The starting design was a 66-residue minibinder with two helices laid against small ribosomal subunit protein uS8 from Methanococcus maripaludis, on a surface made largely of loops. Every structure here, and every gain, loss or neutral effect, was a computational estimate rather than a measurement.

The target sequence: MSLMDPLANALNHVSNCESVGKNVAYLKPASKLIGRVLNVMQDQGYIGNFEYIEDGKAGVYKVDLIGQINKCGAVKPRYAVKNHDFEKFEKRYLPAKGFGLLIVSTPKGLMTHDEARNAGVGGRLISYIY

The starting binder: QSEEKKKKREEIQARRERRLRRMREFLEALWEDRGKENPEEFLKIYRATMERLQRHEEREEEELNQ

Folding the sequences together gives this model.
Amino acid sequence: MSLMDPLANALNHVSNCESVGKNVAYLKPASKLIGRVLNVMQDQGYIGNFEYIEDGKAGVYKVDLIGQINKCGAVKPRYAVKNHDFEKFEKRYLPAKGFGLLIVSTPKGLMTHDEARNAGVGGRLISYIY
Amino acid sequence: QSEEKKKKREEIQARRERRLRRMREFLEALWEDRGKENPEEFLKIYRATMERLQRHEEREEEELNQ
Repeated sequence: MSLMDPLANALNHVSNCESVGKNVAYLKPASKLIGRVLNVMQDQGYIGNFEYIEDGKAGVYKVDLIGQINKCGAVKPRYAVKNHDFEKFEKRYLPAKGFGLLIVSTPKGLMTHDEARNAGVGGRLISYIY
Repeated sequence: QSEEKKKKREEIQARRERRLRRMREFLEALWEDRGKENPEEFLKIYRATMERLQRHEEREEEELNQ
């Protein structure tokens, strides 16, 4: 459950920190997947900078929060979605048409659902942010 | 000293402006898409959004008073 899903735990912590107005979130343990998700979130303007901090274990991400996130979380299960099927998941997870994003794991890497649609590829839904 | 505090204030000002713009865009999109049909749910989300904004502003004021 939550102990076995570091990405879900990390995104829930980010969402909770934003909701109480904190300007930083510490995500432990770090992982390559979490780092890639954070990179997409940064590129899309949902978070500020983030950095990896060595802690003698898997590491910690220090993430600057800028108040741009209303909600974020992991998509469970990680649905396999074809490039023409994203709309029903947009309606399920996002609050309005054209607002927010889904992060998709594709053969070309992690990207937003709009990027995947434009590239003509499908993939597995990883997370949502709005 | 004075230069550092001015720079910090400008940084916080820009952050506040981006937050307000994003908040407006979110609430407008939500209202247009489905808030009209469920105004009670919209108001609940509106209140939560305003509370989150207030908390960020309070922490930023604490930061400026350091």

On the binder's first helix, Phe26 sat among the target's Asn70, Pro95, Phe99 and Tyr130, while Arg22 hydrogen-bonded to target Tyr46, and Arg34 to the backbone of target Pro95. On the second helix, Arg52 and His56 made hydrogen bonds to the target's Asn70 and Glu18, respectively. Each step mutated the running best, which at first was this design.

The first step was R59S+N65R. Binder Arg59 had rested against target Gly21 and Lys22, while Asn65 had no lasting partner. Predicted binding was essentially unchanged, and the starting design stayed. The variant could not be placed reliably, but the result suggested that the long arginine was dispensable.

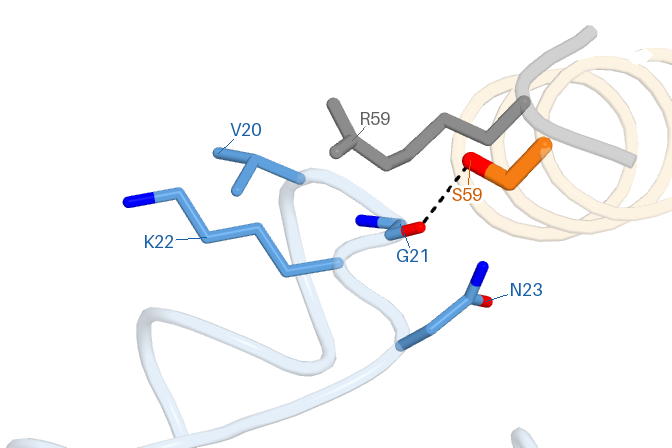
R59S is shown with target Val20, Gly21, Lys22 and Asn23, with the old side chain in gray, the new one in orange and the target's residues in blue. Throughout, dashed lines are the polar contacts of just the one model drawn; the discussion ignores those that don't recur across predictions.

Next came L53D, at a second-helix leucine with no regular contact with the target. The mutation was computed to be slightly unfavorable and was dropped. No contacts explained this, though aspartate generally suits a helix less well than leucine does.

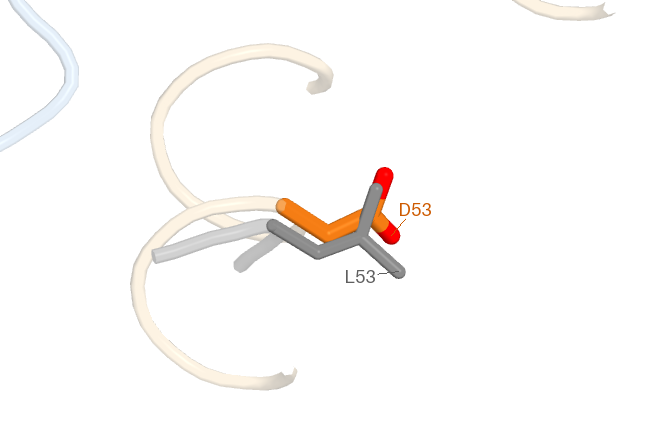
L53D is shown, with no target residue near enough to draw.

Step three, R18E+L30V, changed binder Arg18, which grazed target Gln68, and binder Leu30, which lay against target Pro95. Predicted binding stayed about the same, so neither was kept. Glu18 made a backbone hydrogen bond with Gln68, and Val30 still met Pro95. Binder Arg15 also reached target Ile66, and binder Arg22 bonded to the backbone of target Gln44 and Gly45, but these additions brought no net benefit.

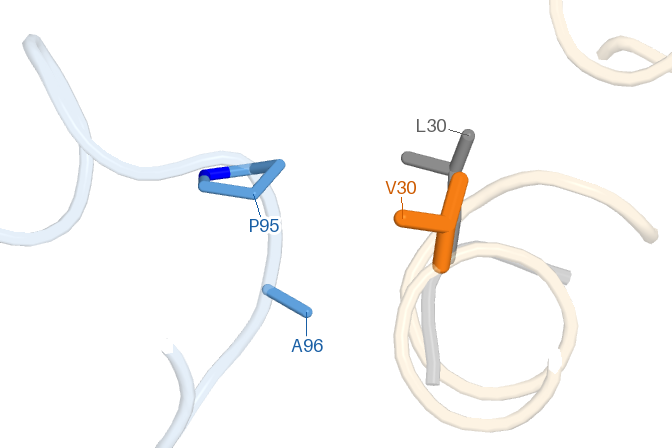
L30V is shown beside target Pro95 and Ala96.

R55A+R59T shortened two binder arginines, the first lying on target Val20 and the second on Gly21 and Lys22. The pair was computed to be neutral and was not adopted. Ala55 still touched Val20, and Thr59 hydrogen-bonded to the Gly21 backbone. Binder Glu63 gained a bond to target Asn23, while binder Arg52 lost its packing on target Glu18. Small side chains seemed sufficient along this edge.

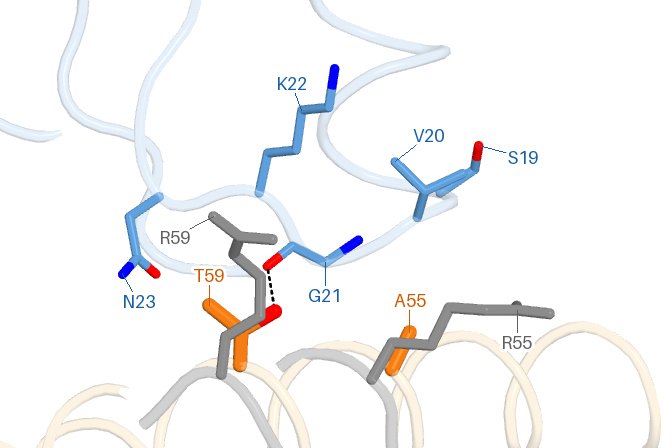
R55A+R59T is shown along the target stretch from Ser19 to Asn23.

In step five, R22W+E25F put aromatic rings on the first helix. Arg22 had bonded to target Tyr46 and leaned on Gln68, and binder Glu25 had only brushed target Phe99. This variant was expected to be a weaker binder and was set aside. No trustworthy pose emerged; a lost hydrogen bond or crowding by either ring might have been responsible.

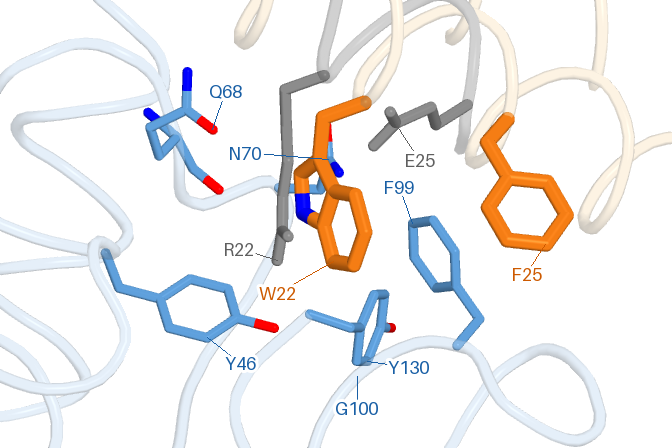
R22W+E25F is shown with target residues including Tyr46, Gln68, Phe99 and Tyr130.

R52H then replaced the binder arginine that lay across target Glu18, Ser19 and Asn70 and hydrogen-bonded to that asparagine. This single mutation was predicted to weaken binding and was discarded. Its geometry was uncertain, but histidine, shorter and usually uncharged, probably could not match arginine's reach or its attraction to Glu18.

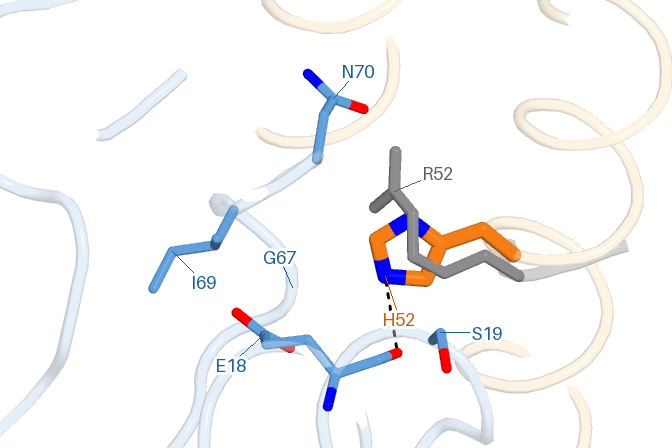
R52H is shown with target Glu18, Ser19, Gly67, Ile69 and Asn70.

Step seven combined Q13E+R55A+R59S+E60D. Binder Gln13 and Glu60 had no persistent target contacts, while the two arginines covered target Val20, Gly21 and Lys22. By the score it was level with the running best, which stayed. The new contacts were unresolved, but again those arginines appeared replaceable.

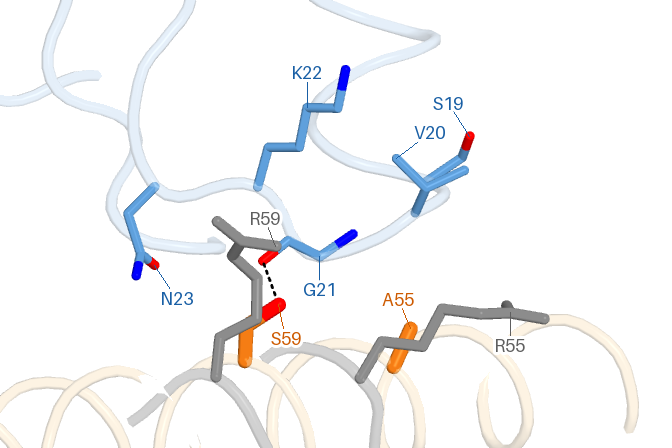
R55A+R59S is shown beside target Ser19 through Asn23.

R22L+D33F+T49S+R59Q involved both helices. On the target, the binder's Arg22 had engaged Tyr46 and Gln68, its Asp33 had met Ala96, its Thr49 had skimmed Asn70, and its Arg59 had covered Gly21 and Lys22. Predicted binding was about unchanged, and the set was left behind. Leu22 lay against target Gln68 and Phe99, Phe33 kept Ala96, Ser49 had no stable contact, and Gln59 hydrogen-bonded to target Gly21 and Asn23. Gains like these may have offset losses, including the bond to Tyr46.

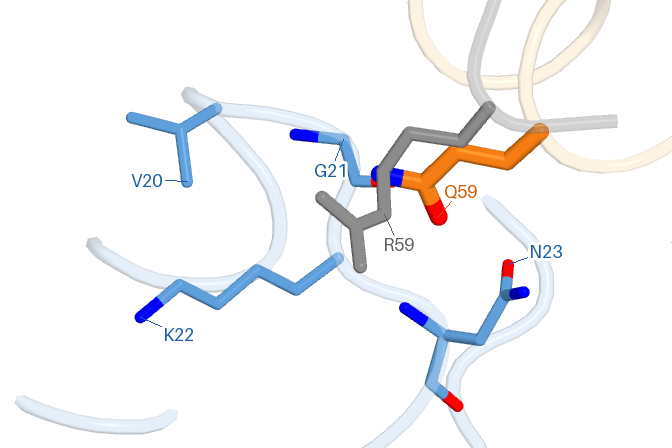
R59Q is shown with target Val20, Gly21, Lys22 and Asn23.

Step nine was F26L alone, removing the binder ring that sat among target Asn70, Pro95, Phe99 and Tyr130. It was computed to be neither favorable nor unfavorable, so the running best stood. There was no dependable model of the leucine's contacts, but an aromatic ring apparently was not essential here.

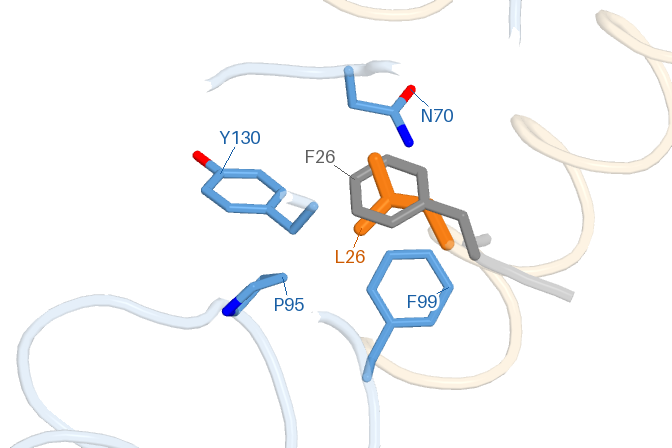
F26L is shown among target Asn70, Pro95, Phe99 and Tyr130.

R19N+A29Q followed. Binder Arg19 had rested on target Gly67, and binder Ala29 had lightly touched target Ala96 and Phe99. Predicted binding was reduced, and the pair was dropped. With no reliable pose, lost reach at position 19 and added bulk at position 29 both remained possible causes.

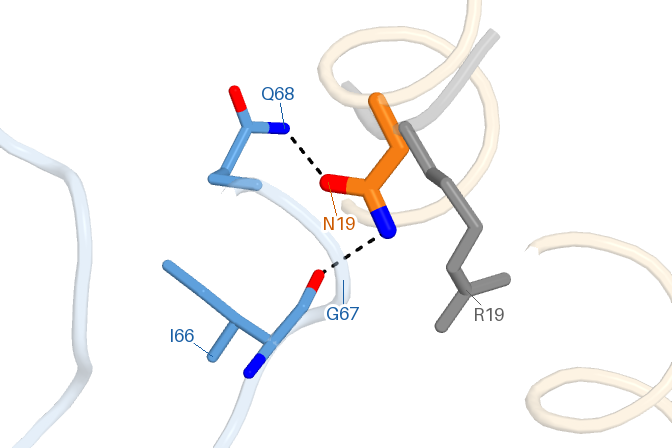
R19N is shown next to target Ile66, Gly67 and Gln68.

Step eleven was R34F+R55T. Binder Arg34 had pressed against target Pro95 and bonded to its backbone, while binder Arg55 lay on target Val20. The variant was inferior by the score and was not kept. Its placement was unclear. Since other steps had tolerated losing Arg55, suspicion fell on Phe34, whose side chain could donate no hydrogen bond, although Thr55 was not ruled out.

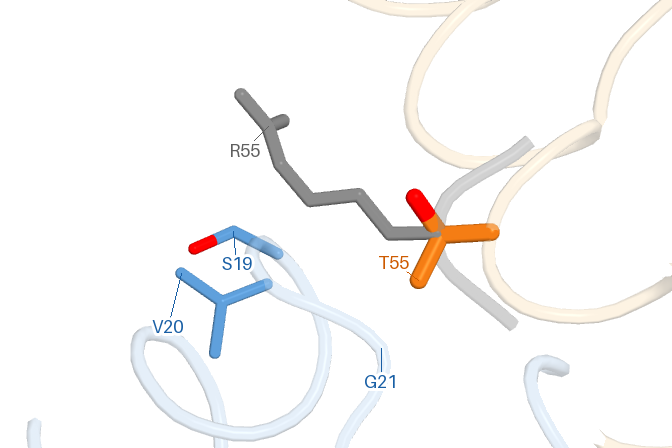
R55T is shown with target Ser19, Val20 and Gly21.

L20E+R55A paired a change at binder Leu20, which had no consistent target partner, with removal of the arginine on target Val20. It was predicted to weaken binding slightly, and the starting design remained. No clear pose offered an explanation, but Ala55 had appeared in neutral combinations, which pointed tentatively to the charge replacing Leu20.

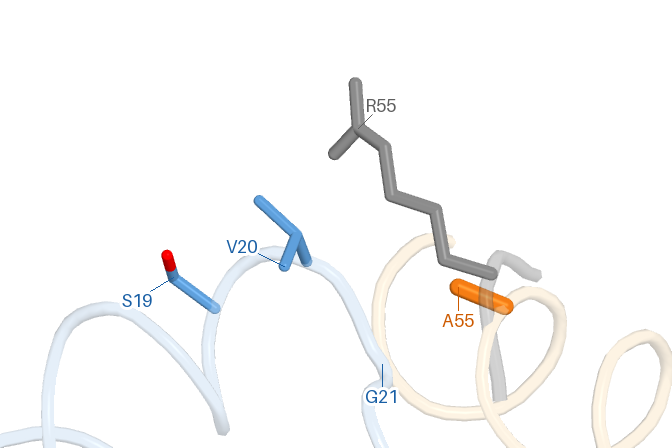
R55A is shown with target Ser19, Val20 and Gly21.

Step thirteen, R19V+R22F+R52M+R59S, exchanged four binder arginines. In order, they had contacted the target at Gly67; at Tyr46 and Gln68; at Glu18, Ser19 and Asn70; and at Gly21 and Lys22. The combination was computed to be unfavorable and was rejected. It could not be positioned with confidence. The result fitted a need for Arg52, though any of the four might have contributed.

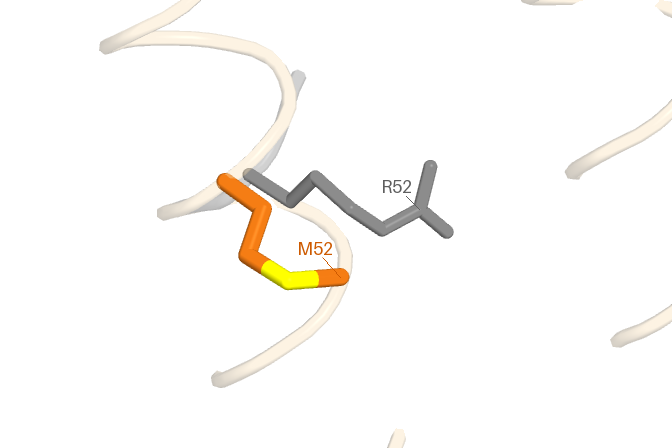
R52M is shown with the old binder laid onto the new pose and no target residue near enough to draw.

Then came R18E+F26L+E41Y+R59T. Binder Arg18 had grazed target Gln68, Phe26 had occupied the patch around target Pro95 and Phe99, Glu41 had no lasting contact, and Arg59 had lain on target Gly21 and Lys22. Predicted binding was greatly improved, and this became the running best.

Glu18 still only grazed Gln68, Leu26 fitted against Pro95 and Phe99, and Tyr41 just reached Pro95. Thr59 bonded to the Gly21 backbone and met target Asn23. Elsewhere, the binder's Arg15 and Glu25 settled on target Ile66 and Phe99, respectively, and its Asp33 bonded to the backbone of target Lys97. Only E41Y had not already appeared in a neutral step, but it was never isolated, and its light contact hardly explained so large a gain. The mutations may have acted together to seat the helices better.

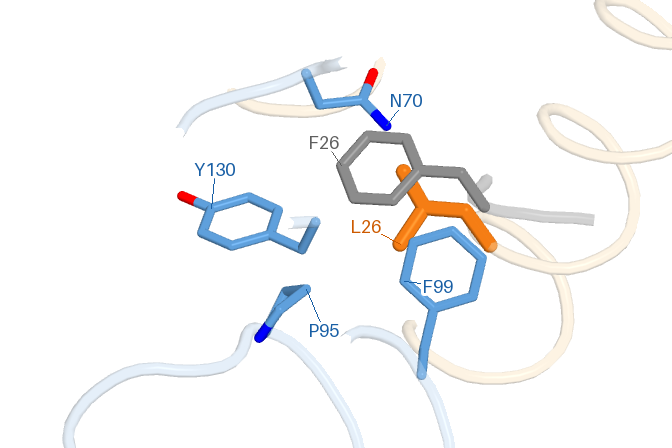
F26L is shown with target Asn70, Pro95, Phe99 and Tyr130.

On that background, E28K+R55A reversed the charge at binder Glu28, which had no regular target contact, and trimmed the arginine lying on target Val20. The result was slightly superior by the score, and both mutations were carried forward. Lys28 found no steady partner and Ala55 kept Val20, so the contacts did not explain the small gain.

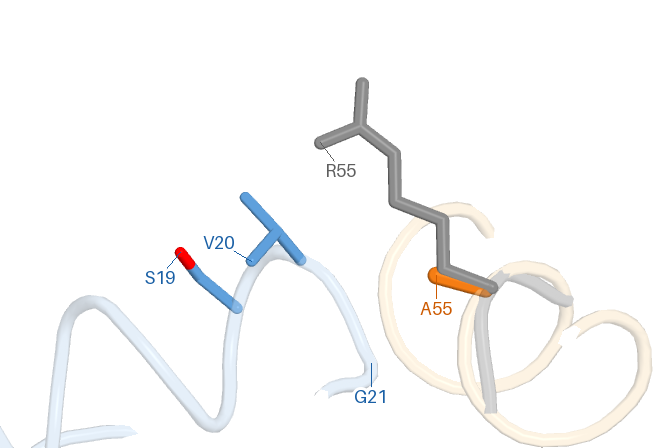
R55A is shown beside target Ser19, Val20 and Gly21.

Step sixteen was L30V by itself. In the running best, binder Leu30 only brushed target Pro95 and Ala96. The mutation was predicted to strengthen binding and was kept. Val30 now sat against Pro95, and binder Arg22 gained contact with target Phe99. The compact, branched valine probably fitted the proline ring better in this setting. It had been neutral alongside R18E in the starting design, so its value seemed to depend on the surrounding sequence.

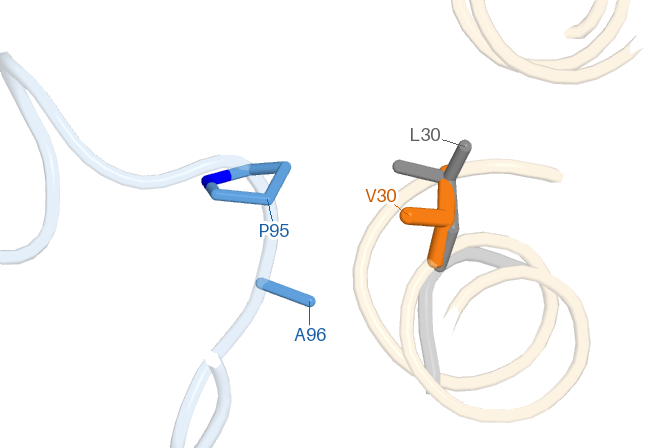
L30V is shown with target Pro95 and Ala96.

R19M+H56Q altered two binder residues that both touched target Gly67. Arg19 also bonded to the backbone of target Ile66, while His56 lay on target Gly21 and bonded to both the backbone and side chain of target Glu18. The variant was expected to be a weaker binder and was not retained. Met19 lay on Gly21 and Gly67, but Gln56 merely skimmed target Ser19, Val20 and Gly21. Binder Arg15 and Glu18 found new contacts, while others with target Tyr46, Asn70 and Phe99 disappeared. Losing the hydrogen bonds plausibly let the binder shift, though neither mutation was tested alone.

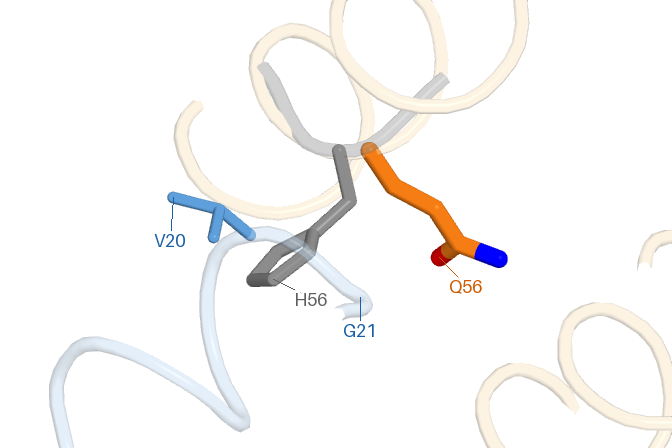
H56Q is shown near target Val20 and Gly21, with the old binder laid onto the new pose.

The best design overall was therefore the one from step sixteen, carrying R18E+F26L+E28K+L30V+E41Y+R55A+R59T. It was expected to be a far stronger binder than the starting design, and its interface was modelled with moderate confidence.

Its sequence: QSEEKKKKREEIQARREERLRRMRELLKAVWEDRGKENPEYFLKIYRATMERLQAHEETEEEELNQ

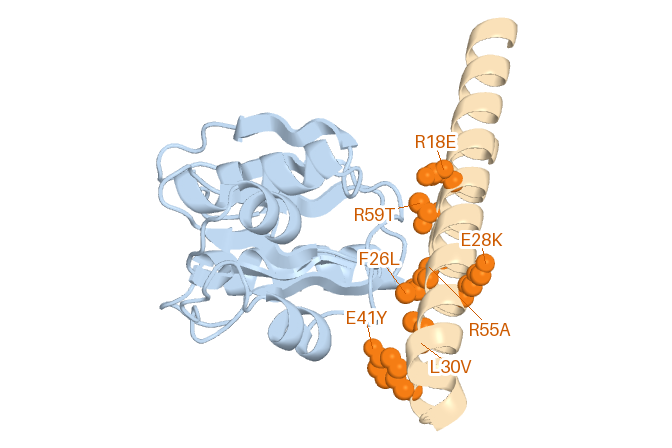
The whole final complex is shown with the target in pale blue, the binder in pale orange and the side chains that differ from the start as orange spheres.

So what did this target want from a binder? Around its Pro95 and Phe99, the predictions favored moderately sized hydrophobic side chains, the binder's Leu26 and Val30, with Tyr41 alongside. Around its Val20 and Gly21, small residues such as binder Ala55 and Thr59 were enough. Elsewhere they favored keeping hydrogen-bonding side chains with enough reach: binder Arg52 at target Glu18 and Asn70, binder His56 at target Glu18, and binder Arg19 and Arg34 at the target backbone around Ile66 and Pro95, with binder Arg22 lying across target Tyr46 and Phe99.

The predictions argued against replacing those polar anchors with shorter or nonpolar residues, most directly for Arg52, since the evidence for Arg19, Arg34 and His56 came from combined mutations. They also disfavored aromatic rings at binder positions 22 and 25 together and, more mildly, variants with acidic residues in place of binder Leu20 or Leu53.